Substitutions in a nanobody against the helicase RuvB

The surface this nanobody covers on its target, the Holliday junction ATP-dependent DNA helicase RuvB, runs from a loop near the start of the chain shown across a neighbouring helical face. All structures and outcomes here are computed rather than measured, so they are plausible but untested.

Target sequence: MEQIDALGLDELDRAFLRTLVNVYDGGPAGIEAIAATLGEERDTLEDVVEPYLLQIGFVRRTKRGREVTKQACEHLGLKYPKKMDPALREHKSDAEQPELFEQDNQ

Starting binder: QVQLVESGGGSVQAGGSLRLSCAASGYTSSIARMAWFRQAPGKGDERVAVILPDTGGTNYADSVKGRFTISQDNAKNTVYLQMNSLKPEDTALYYCASREVIEPGNVKPNWGQGTQVTVSS

Here is the predicted structure of the unmutated complex.
């Protein structure tokens, strides 16, 4: 039998988190994209995996999708992506931000 | 103190059914996940079913899909495992486990003592 994770994560939970980190650079990623990458049913992820990961603080939802948290990366021994780290985001606070004008599809 | 108490185990012939219960008490926060595990002689632990009380979402080990059903009562303090079409290979100590989320990043695990299920040919 596989080693039981101290937080009760199974292989599908860990695969979800690894996909966010390794394929989507920490996110954001939509639930359908994650399901397609894993080859899993969307309903399984939405009903069993994601709600638990949200409650334990391993995933957060944003308007653009799901993002991994630093706690999740620490638990799995993965590097927290630099774009997600608040300290590294301070290096991007200069004039490089293009948010002065919203680019939309109206 | 958190307590998980299993019941409903026993002996049954192959093809029979049993219904296990796991009553949880003593929690101060919400239970985020409940699961049934089993330990057969000479084997490691296997998670056979999981339920998330808040969503009602469930998942099963391949070895029990279509035969076992996890469910919960309205108060979400008791989970059940309905075991149908039992096989001798299902013989094991069955125990429940909970994960209480105190706050994000602070999860408290608990385990029951288990109830024996014996399936004879």
């Amino acid at each position: 039998m596989e080693q039981i994770d101290a937080l009760g994560l199974d292989e599908l939970d860990r695969a979800f988190l690894r996909t966010l980190v390794n394929v989507y650079d920490g996110g954001p990623a939509g639930i359908e994209a994650i399901a397609a990458t894993l080859g899993e049913e969307r309903d399984t992820l939405e009903d069993v995996v994601e709600p638990y990961l949200l409650q334990i603080g391993f995933v957060r939802r944003t308007k653009r999708g799901r993002e991994v948290t630093k706690q999740a990366c620490e638990h799995l021994g993965l590097k927290y992506p630099k774009k997600m780290d608040p300290a590294l985001r301070e290096h991007k606070s200069d004039a490089e931000q293009p948010e002065l004008f919203e680019q939309d599809n109206q | 103190q958190v307590q998980l108490v299993e019941s409903g185990g026993g002996s049954v012939q192959a093809g029979g059914s049993l219904r296990l219960s796991c009553a949880a008490s003593g929690y101060t926060s919400s239970i985020a996940r409940m699961a049934w595990f089993r330990q057969a002689p000479g084997k490691g632990d296997e998670r056979v079913a999981v339920i998330l009380p808040d969503t009602g979402g469930t998942n099963y080990a391949d070895s029990v899909k279509g035969r076992f059903t996890i469910s919960q009562d309205n108060a979400k303090n008791t989970v059940y495992l309905q075991m149908n079409s039992l096989k001798p290979e299902d013989t094991a100590l069955y125990y429940c486990a909970s994960r209480e989320v105190i706050e994000p990043g602070n999860v408290k695990p608990n385990w029951g003592q288990g109830t024996q299920v014996t399936v004879s040919s």

Numbering is sequential along each chain, with no antibody scheme. At the start, the binder's CDR1 lies against target Gly8, Asp13, Val48, Tyr52 and Gln55, and CDR2 follows the target helix from Asp47 to Gln55. CDR3 spans target Leu7 and Ile56, while the framework meets target Ile4 and Asp10. Each trial is compared with the working design, the best so far.

1. Q: Binder Arg99 in CDR3 hydrogen-bonds to the backbone of target Leu7 and rests against Leu7, Gly8 and Tyr52. Would R99M change how the nanobody binds? A: Yes, it is predicted to bind more strongly, and R99M is kept. Met99 gives up the hydrogen bond but stays against target Leu7 and Tyr52, a largely nonpolar patch that probably prefers an uncharged partner. Elsewhere, binder Arg47 gains a salt bridge to target Asp13, while binder Asp54 loses its hydrogen bond to target Gln55.

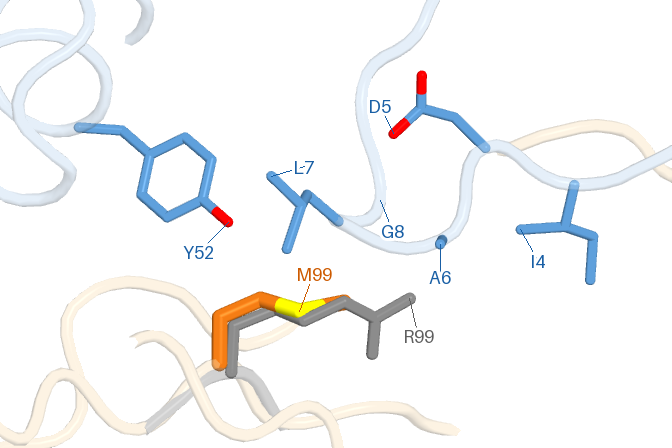
R99M near target Leu7, Gly8 and Tyr52, with the old side chain gray, the new one orange and target residues blue. Here and below, any dashes link polar atoms that lie close in one sampled model; the text goes by what most predictions agree on, which may be fewer bonds.

2. Q: In CDR2, binder Gly57 grazes target Asp47 and Val48, and binder Asn59 leans on that valine. Could G57L with N59S boost modelled affinity? A: No, the pair is predicted to weaken binding greatly and is dropped. The variant has no reliable bound position. Leucine may crowd the loop or disturb a shape that glycine allows, but neither substitution is tested alone.

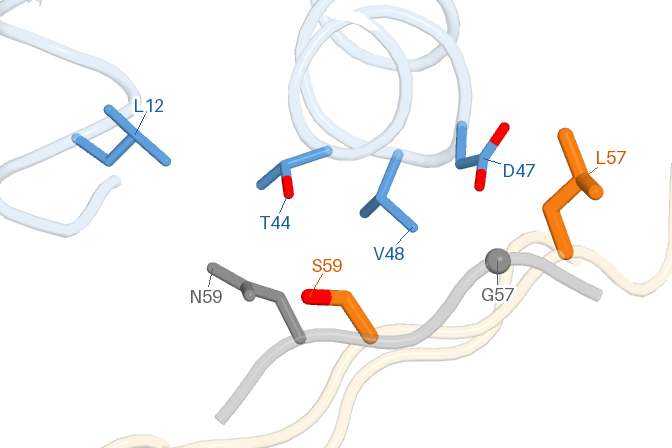
G57L and N59S near target Asp47 and Val48.

3. Q: Binder Arg33 in CDR1 forms a salt bridge with target Asp13, hydrogen-bonds to the Val48 backbone and touches Tyr52. Binder Leu52 in CDR2 sits on target Val48, Pro51 and Tyr52. Does R33F with L52M sacrifice computed binding strength? A: Yes, predicted strength falls, so the working design stands. Met52 keeps the leucine's partners, while Phe33 meets target Gly8 and Tyr52. Losing arginine's polar bonds is a plausible cost, though methionine may contribute.

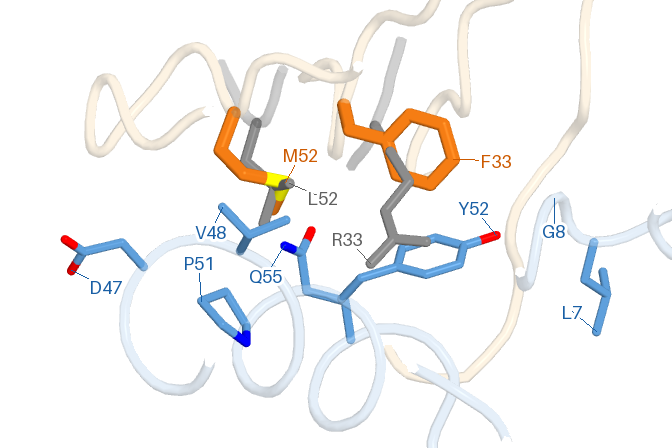
R33F and L52M beside target Gly8, Val48, Pro51 and Tyr52.

4. Q: Binder Arg33 still pairs with target Asp13, and binder Gly105 in CDR3 shares a backbone hydrogen bond with target Ile56. Judged by predicted affinity, is the variant with R33K and G105F worth synthesizing? A: Yes, it is expected to bind better and becomes the working design. Lys33 retains the salt bridge and bonds to the backbone of target Gly8 instead of Val48. Phe105 keeps the backbone bond and lays its ring against target Gly57, Phe58 and Gln71. The added packing may help, but credit belongs to the pair.

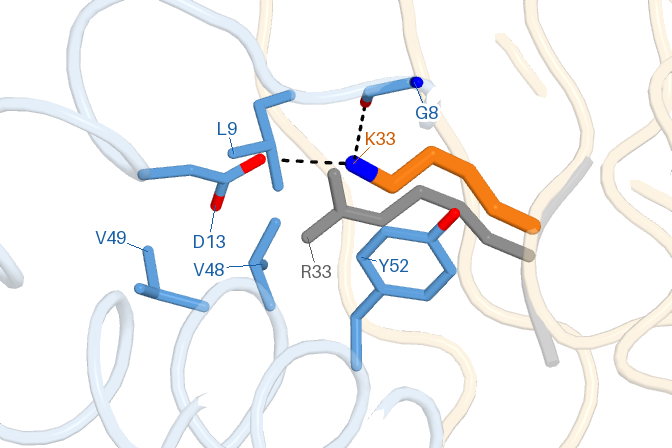
R33K among target Gly8, Asp13, Val48 and Tyr52.

5. Q: Binder Leu52 nestles against target Val48, Pro51 and Tyr52. Should L52F go into affinity maturation? A: No, it is predicted to undermine binding severely, and leucine stays. No dependable complex emerges. Both residues are hydrophobic, so the likely trouble is fitting a larger, rigid ring against the helix.

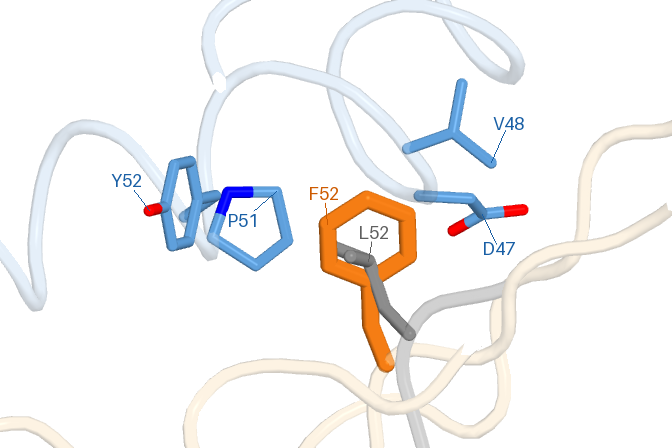
L52F beside target Val48, Pro51 and Tyr52.

6. Q: Binder Ala32 in CDR1 touches target Tyr52, as does binder Leu52. Is A32N with L52H expected to damage binding? A: It is; modelled binding suffers badly, and both are discarded. The binder's placement becomes uncertain. Larger, more polar side chains may fit poorly around the tyrosine, though their separate effects are unknown.

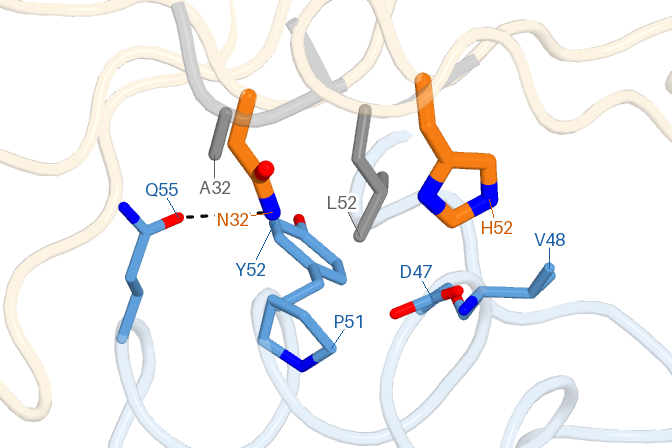
A32N and L52H near target Pro51, Tyr52 and Gln55.

7. Q: Binder Asn59 now only brushes target Leu12 and Val48, while binder Phe105 covers target Gly57, Phe58 and Gln71. Would N59D with F105R alter binding? A: Yes, it is computed to be far weaker, so neither is kept. With no trustworthy structure, the reasons are conjecture: arginine may forfeit the ring's packing, and aspartate brings negative charge toward an acidic target.

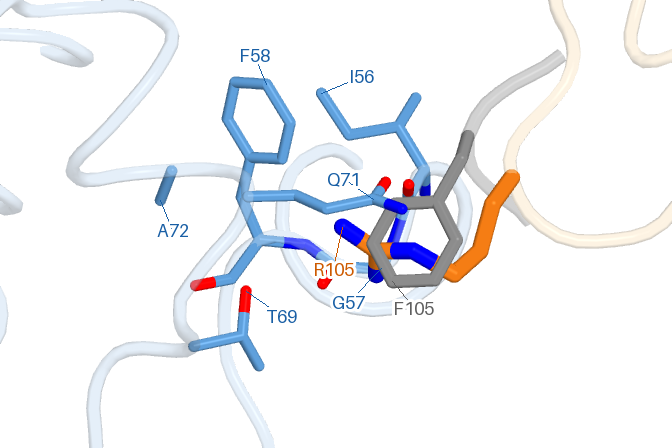
F105R laid onto the earlier design's pose, near target Gly57, Phe58 and Gln71.

8. Q: Binder Leu52 contacts target Val48, Pro51 and Tyr52. Could L52D raise predicted affinity? A: No, it is expected to lower it sharply and is set aside. The prediction settles on no clear arrangement. Aspartate probably loses hydrophobic contact while placing a charge beside nonpolar groups and near target Asp47.

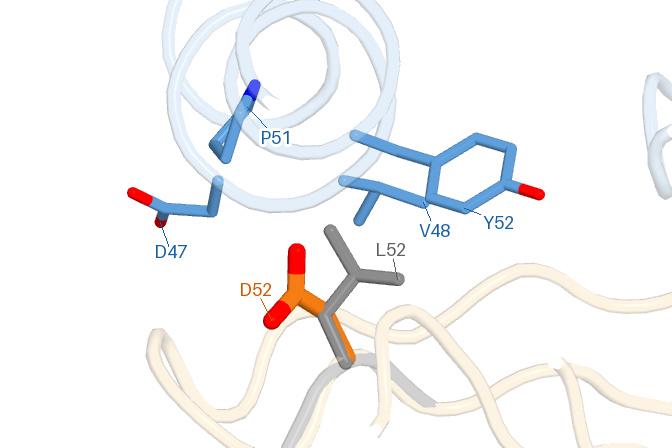
L52D laid onto the earlier design's pose, beside target Asp47, Val48, Pro51 and Tyr52.

9. Q: Binder Ala35 in CDR1 has no consistent target contact, and binder Met99 now lies against target Gly8 and Tyr52. Does A35L with M99F sacrifice modelled strength? A: No, predicted strength improves, and both join the working design. Leu35 reaches target Ile4, and Phe99 spreads across target Ile4, Leu7, Gly8 and Tyr52, although binder Arg47 stops packing against target Asp10. Together, the larger hydrophobic side chains probably fill space along the target's loop.

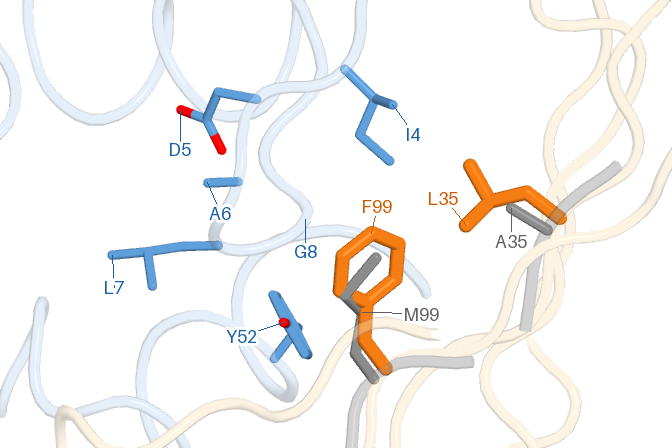
A35L and M99F by target Ile4, Leu7, Gly8 and Tyr52.

10. Q: Binder Phe99 bridges that loop and target Tyr52, while binder Pro104 in CDR3 skims target Gln55, Ile56 and Gly57. Going by computed affinity, is F99E with P104L worth making? A: No, it is predicted to bind far worse and is dropped. Glu99 loses target Leu7, and Leu104 settles against target Gly57. Binder Lys33 gains a salt bridge to target Asp10, but it and binder Thr55 lose their hydrogen bonds to the target backbone. A carboxylate in the nonpolar patch may unsettle the wider interface.

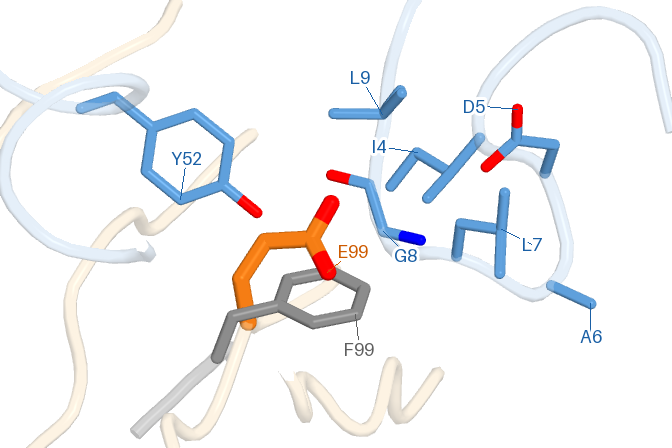
F99E near target Ile4, Leu7, Gly8 and Tyr52.

11. Q: Binder Lys33 bonds to target Asp13 and Gly8, and binder Phe99 covers target Ile4, Leu7, Gly8 and Tyr52. Should K33S with F99T enter affinity maturation? A: No, the pair is predicted to weaken binding drastically and is left out. No convincing complex remains. These short side chains presumably surrender both the salt bridge and much hydrophobic packing.

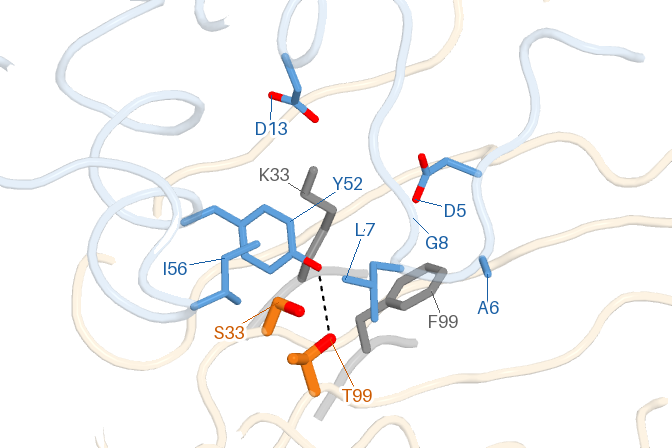
K33S and F99T near target Leu7, Gly8, Asp13 and Tyr52.

12. Q: In CDR2, binder Val50 scarcely reaches target Val48, and binder Asp54 only grazes target Gln55. Is V50F with D54S expected to damage binding? A: It isn't; computed binding improves, and both are carried forward. Phe50 presses against target Val48, which binder Asn59 no longer covers, and binder Arg47 meets target Ile4. Ser54 makes only glancing contact with target Pro51 and Gln55. The ring may close a gap, and removing an acid may also suit this acidic target.

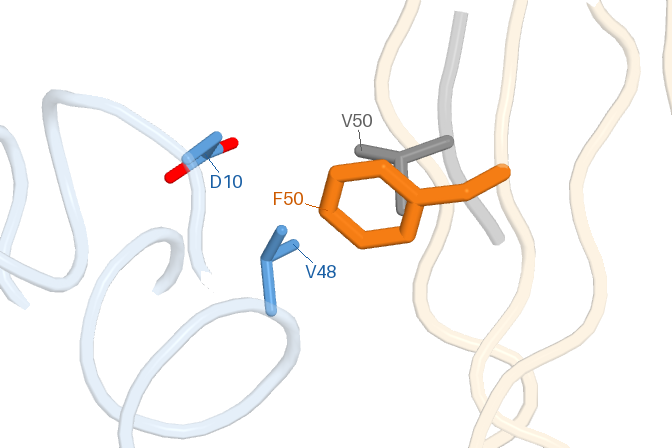
V50F beside target Asp10 and Val48.

13. Q: Binder Leu52 remains on target Val48, Pro51 and Tyr52. Would L52E make any difference to binding? A: Yes, it is expected to become far weaker, so leucine is retained. The variant cannot be placed reliably. As with aspartate, negative charge probably suits this nonpolar spot poorly, despite the longer side chain.

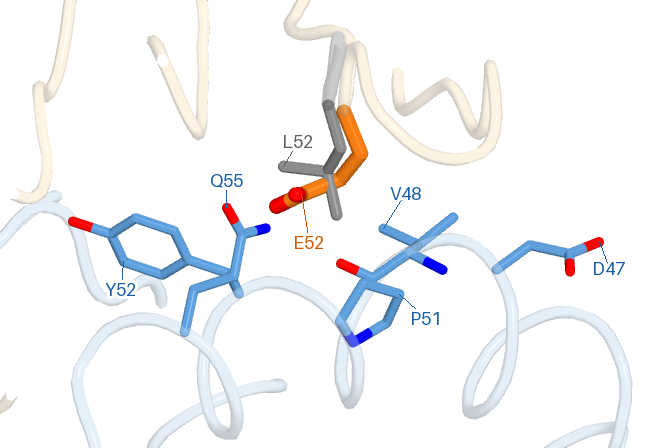
L52E near target Asp47, Val48, Pro51 and Tyr52.

14. Q: Binder Pro104 lightly touches target Gln55, Ile56 and Gly57. Could P104L alone boost modelled affinity? A: No, predicted binding stays about level, and the working design keeps proline. Leu104 merely skims the same residues and target Leu54. This points to F99E as the main cost in trial 10, although the surrounding design has since changed.

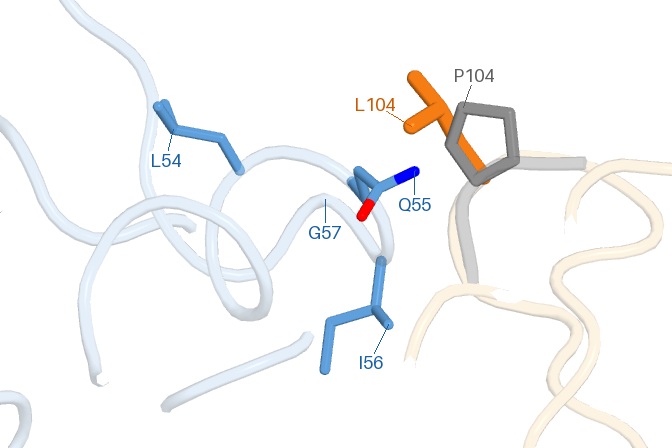
P104L alongside target Leu54, Gln55, Ile56 and Gly57.

15. Q: Binder Thr55 in CDR2 hydrogen-bonds to the backbone of target Asp47 and rests on Pro51; binder Phe105 covers target Gly57, Phe58 and Gln71. Does T55W with F105T sacrifice computed strength? A: Yes, a large loss is predicted, and neither is adopted. Trp55 stays on target Pro51 without the hydrogen bond. Thr105 keeps its backbone bond to target Ile56 but loses Gly57, and binder Phe99 parts from target Tyr52. Losing the hydroxyl at one site and the ring at the other may both matter.

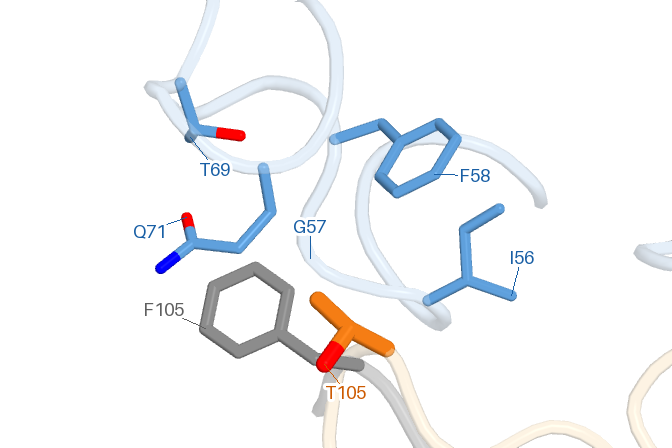
F105T beside target Ile56, Gly57, Phe58 and Gln71.

16. Q: Binder Phe50 leans on target Val48, and binder Phe99 on target Ile4, Leu7, Gly8 and Tyr52. If predicted affinity is the guide, is F50H with F99V worth synthesizing? A: No, it is expected to bind much worse, so both phenylalanines stay. His50 hardly reaches target Asp10 and Val48, and Val99 retains only target Tyr52. Since valine is also hydrophobic, position 99 seems to need reach as well, though histidine may share the blame.

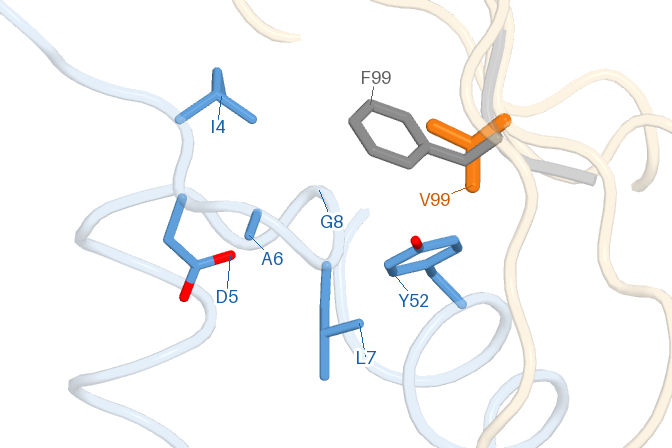
F99V near target Ile4, Leu7, Gly8 and Tyr52.

17. Q: Binder Thr55 bonds to the backbone of target Asp47, and binder Pro104 sits loosely by target Gln55 to Gly57. Should T55I with P104I go into affinity maturation? A: No, predicted binding declines, and the working design stands. Ile104 gains packing against target Gly57, while Ile55 keeps target Pro51 but loses the hydrogen bond. Because position 104 tolerates leucine, the missing hydroxyl is the likelier cause.

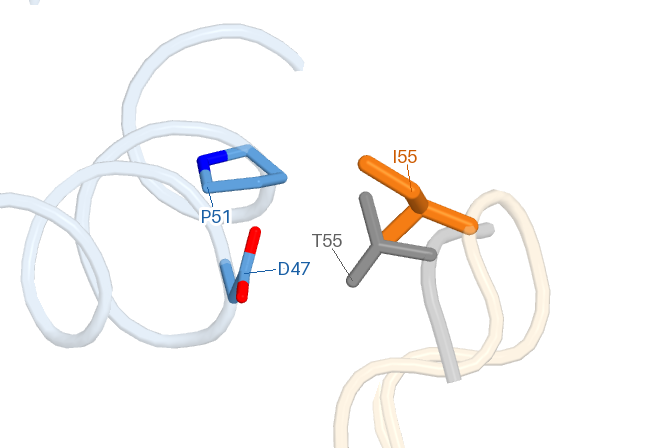
T55I next to target Asp47 and Pro51.

18. Q: Binder Lys33 engages target Gly8, Asp13 and Tyr52, and binder Leu52 meets target Val48, Pro51 and Tyr52. Is K33R with L52F expected to damage binding? A: It is; modelled binding suffers heavily, and the pair is discarded. There is no reliable complex to inspect. L52F alone behaves similarly in trial 5, so it may account for this without any penalty from arginine.

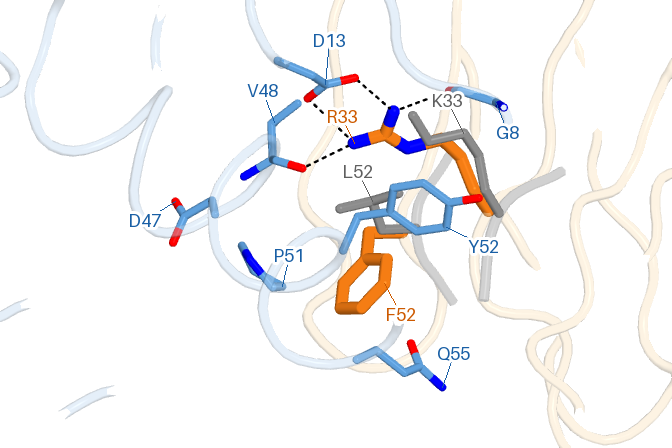
K33R and L52F near target Asp13, Val48, Pro51 and Tyr52.

The best design overall comes from trial 12 and carries R33K, A35L, V50F, D54S, R99F and G105F relative to the start. It is predicted to bind far better than the starting nanobody, with a confidently modelled interface.

Final binder: QVQLVESGGGSVQAGGSLRLSCAASGYTSSIAKMLWFRQAPGKGDERVAFILPSTGGTNYADSVKGRFTISQDNAKNTVYLQMNSLKPEDTALYYCASFEVIEPFNVKPNWGQGTQVTVSS

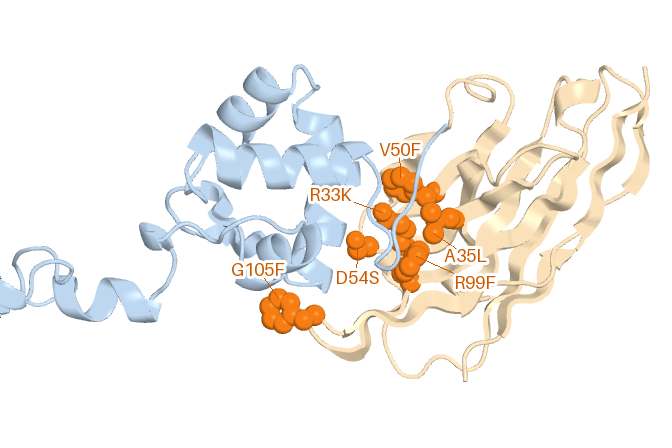
The whole final complex, with the target pale blue, the binder pale orange and side chains that differ from the start as orange spheres.

The predictions favor broad hydrophobic coverage of this target. On the loop side, that means binder Phe99 across target Ile4, Leu7, Gly8 and Tyr52, with binder Leu35 joining Phe37 and Arg47 around target Ile4. Along the helix, it means binder Phe50 on target Val48 and binder Leu52 against target Val48, Pro51 and Tyr52. Beyond the helix, binder Phe105 covers target Gly57, Phe58 and Gln71. Each new phenylalanine arrives with a second substitution, so its own contribution is inferred.

They also favor well-placed polar bonds: a positive side chain at binder position 33 for target Asp13, threonine at binder position 55 for the backbone of target Asp47, and the backbone bond from binder position 105 to target Ile56. Binder position 104 accepts proline or leucine about equally.

The clearest changes to avoid are phenylalanine or an acid at binder position 52, each predicted to be very costly alone. Paired substitutions also argue against short or acidic residues at binder position 99, removing the charge at 33 or the hydroxyl at 55, and replacing the phenylalanines at 50 and 105 with polar side chains.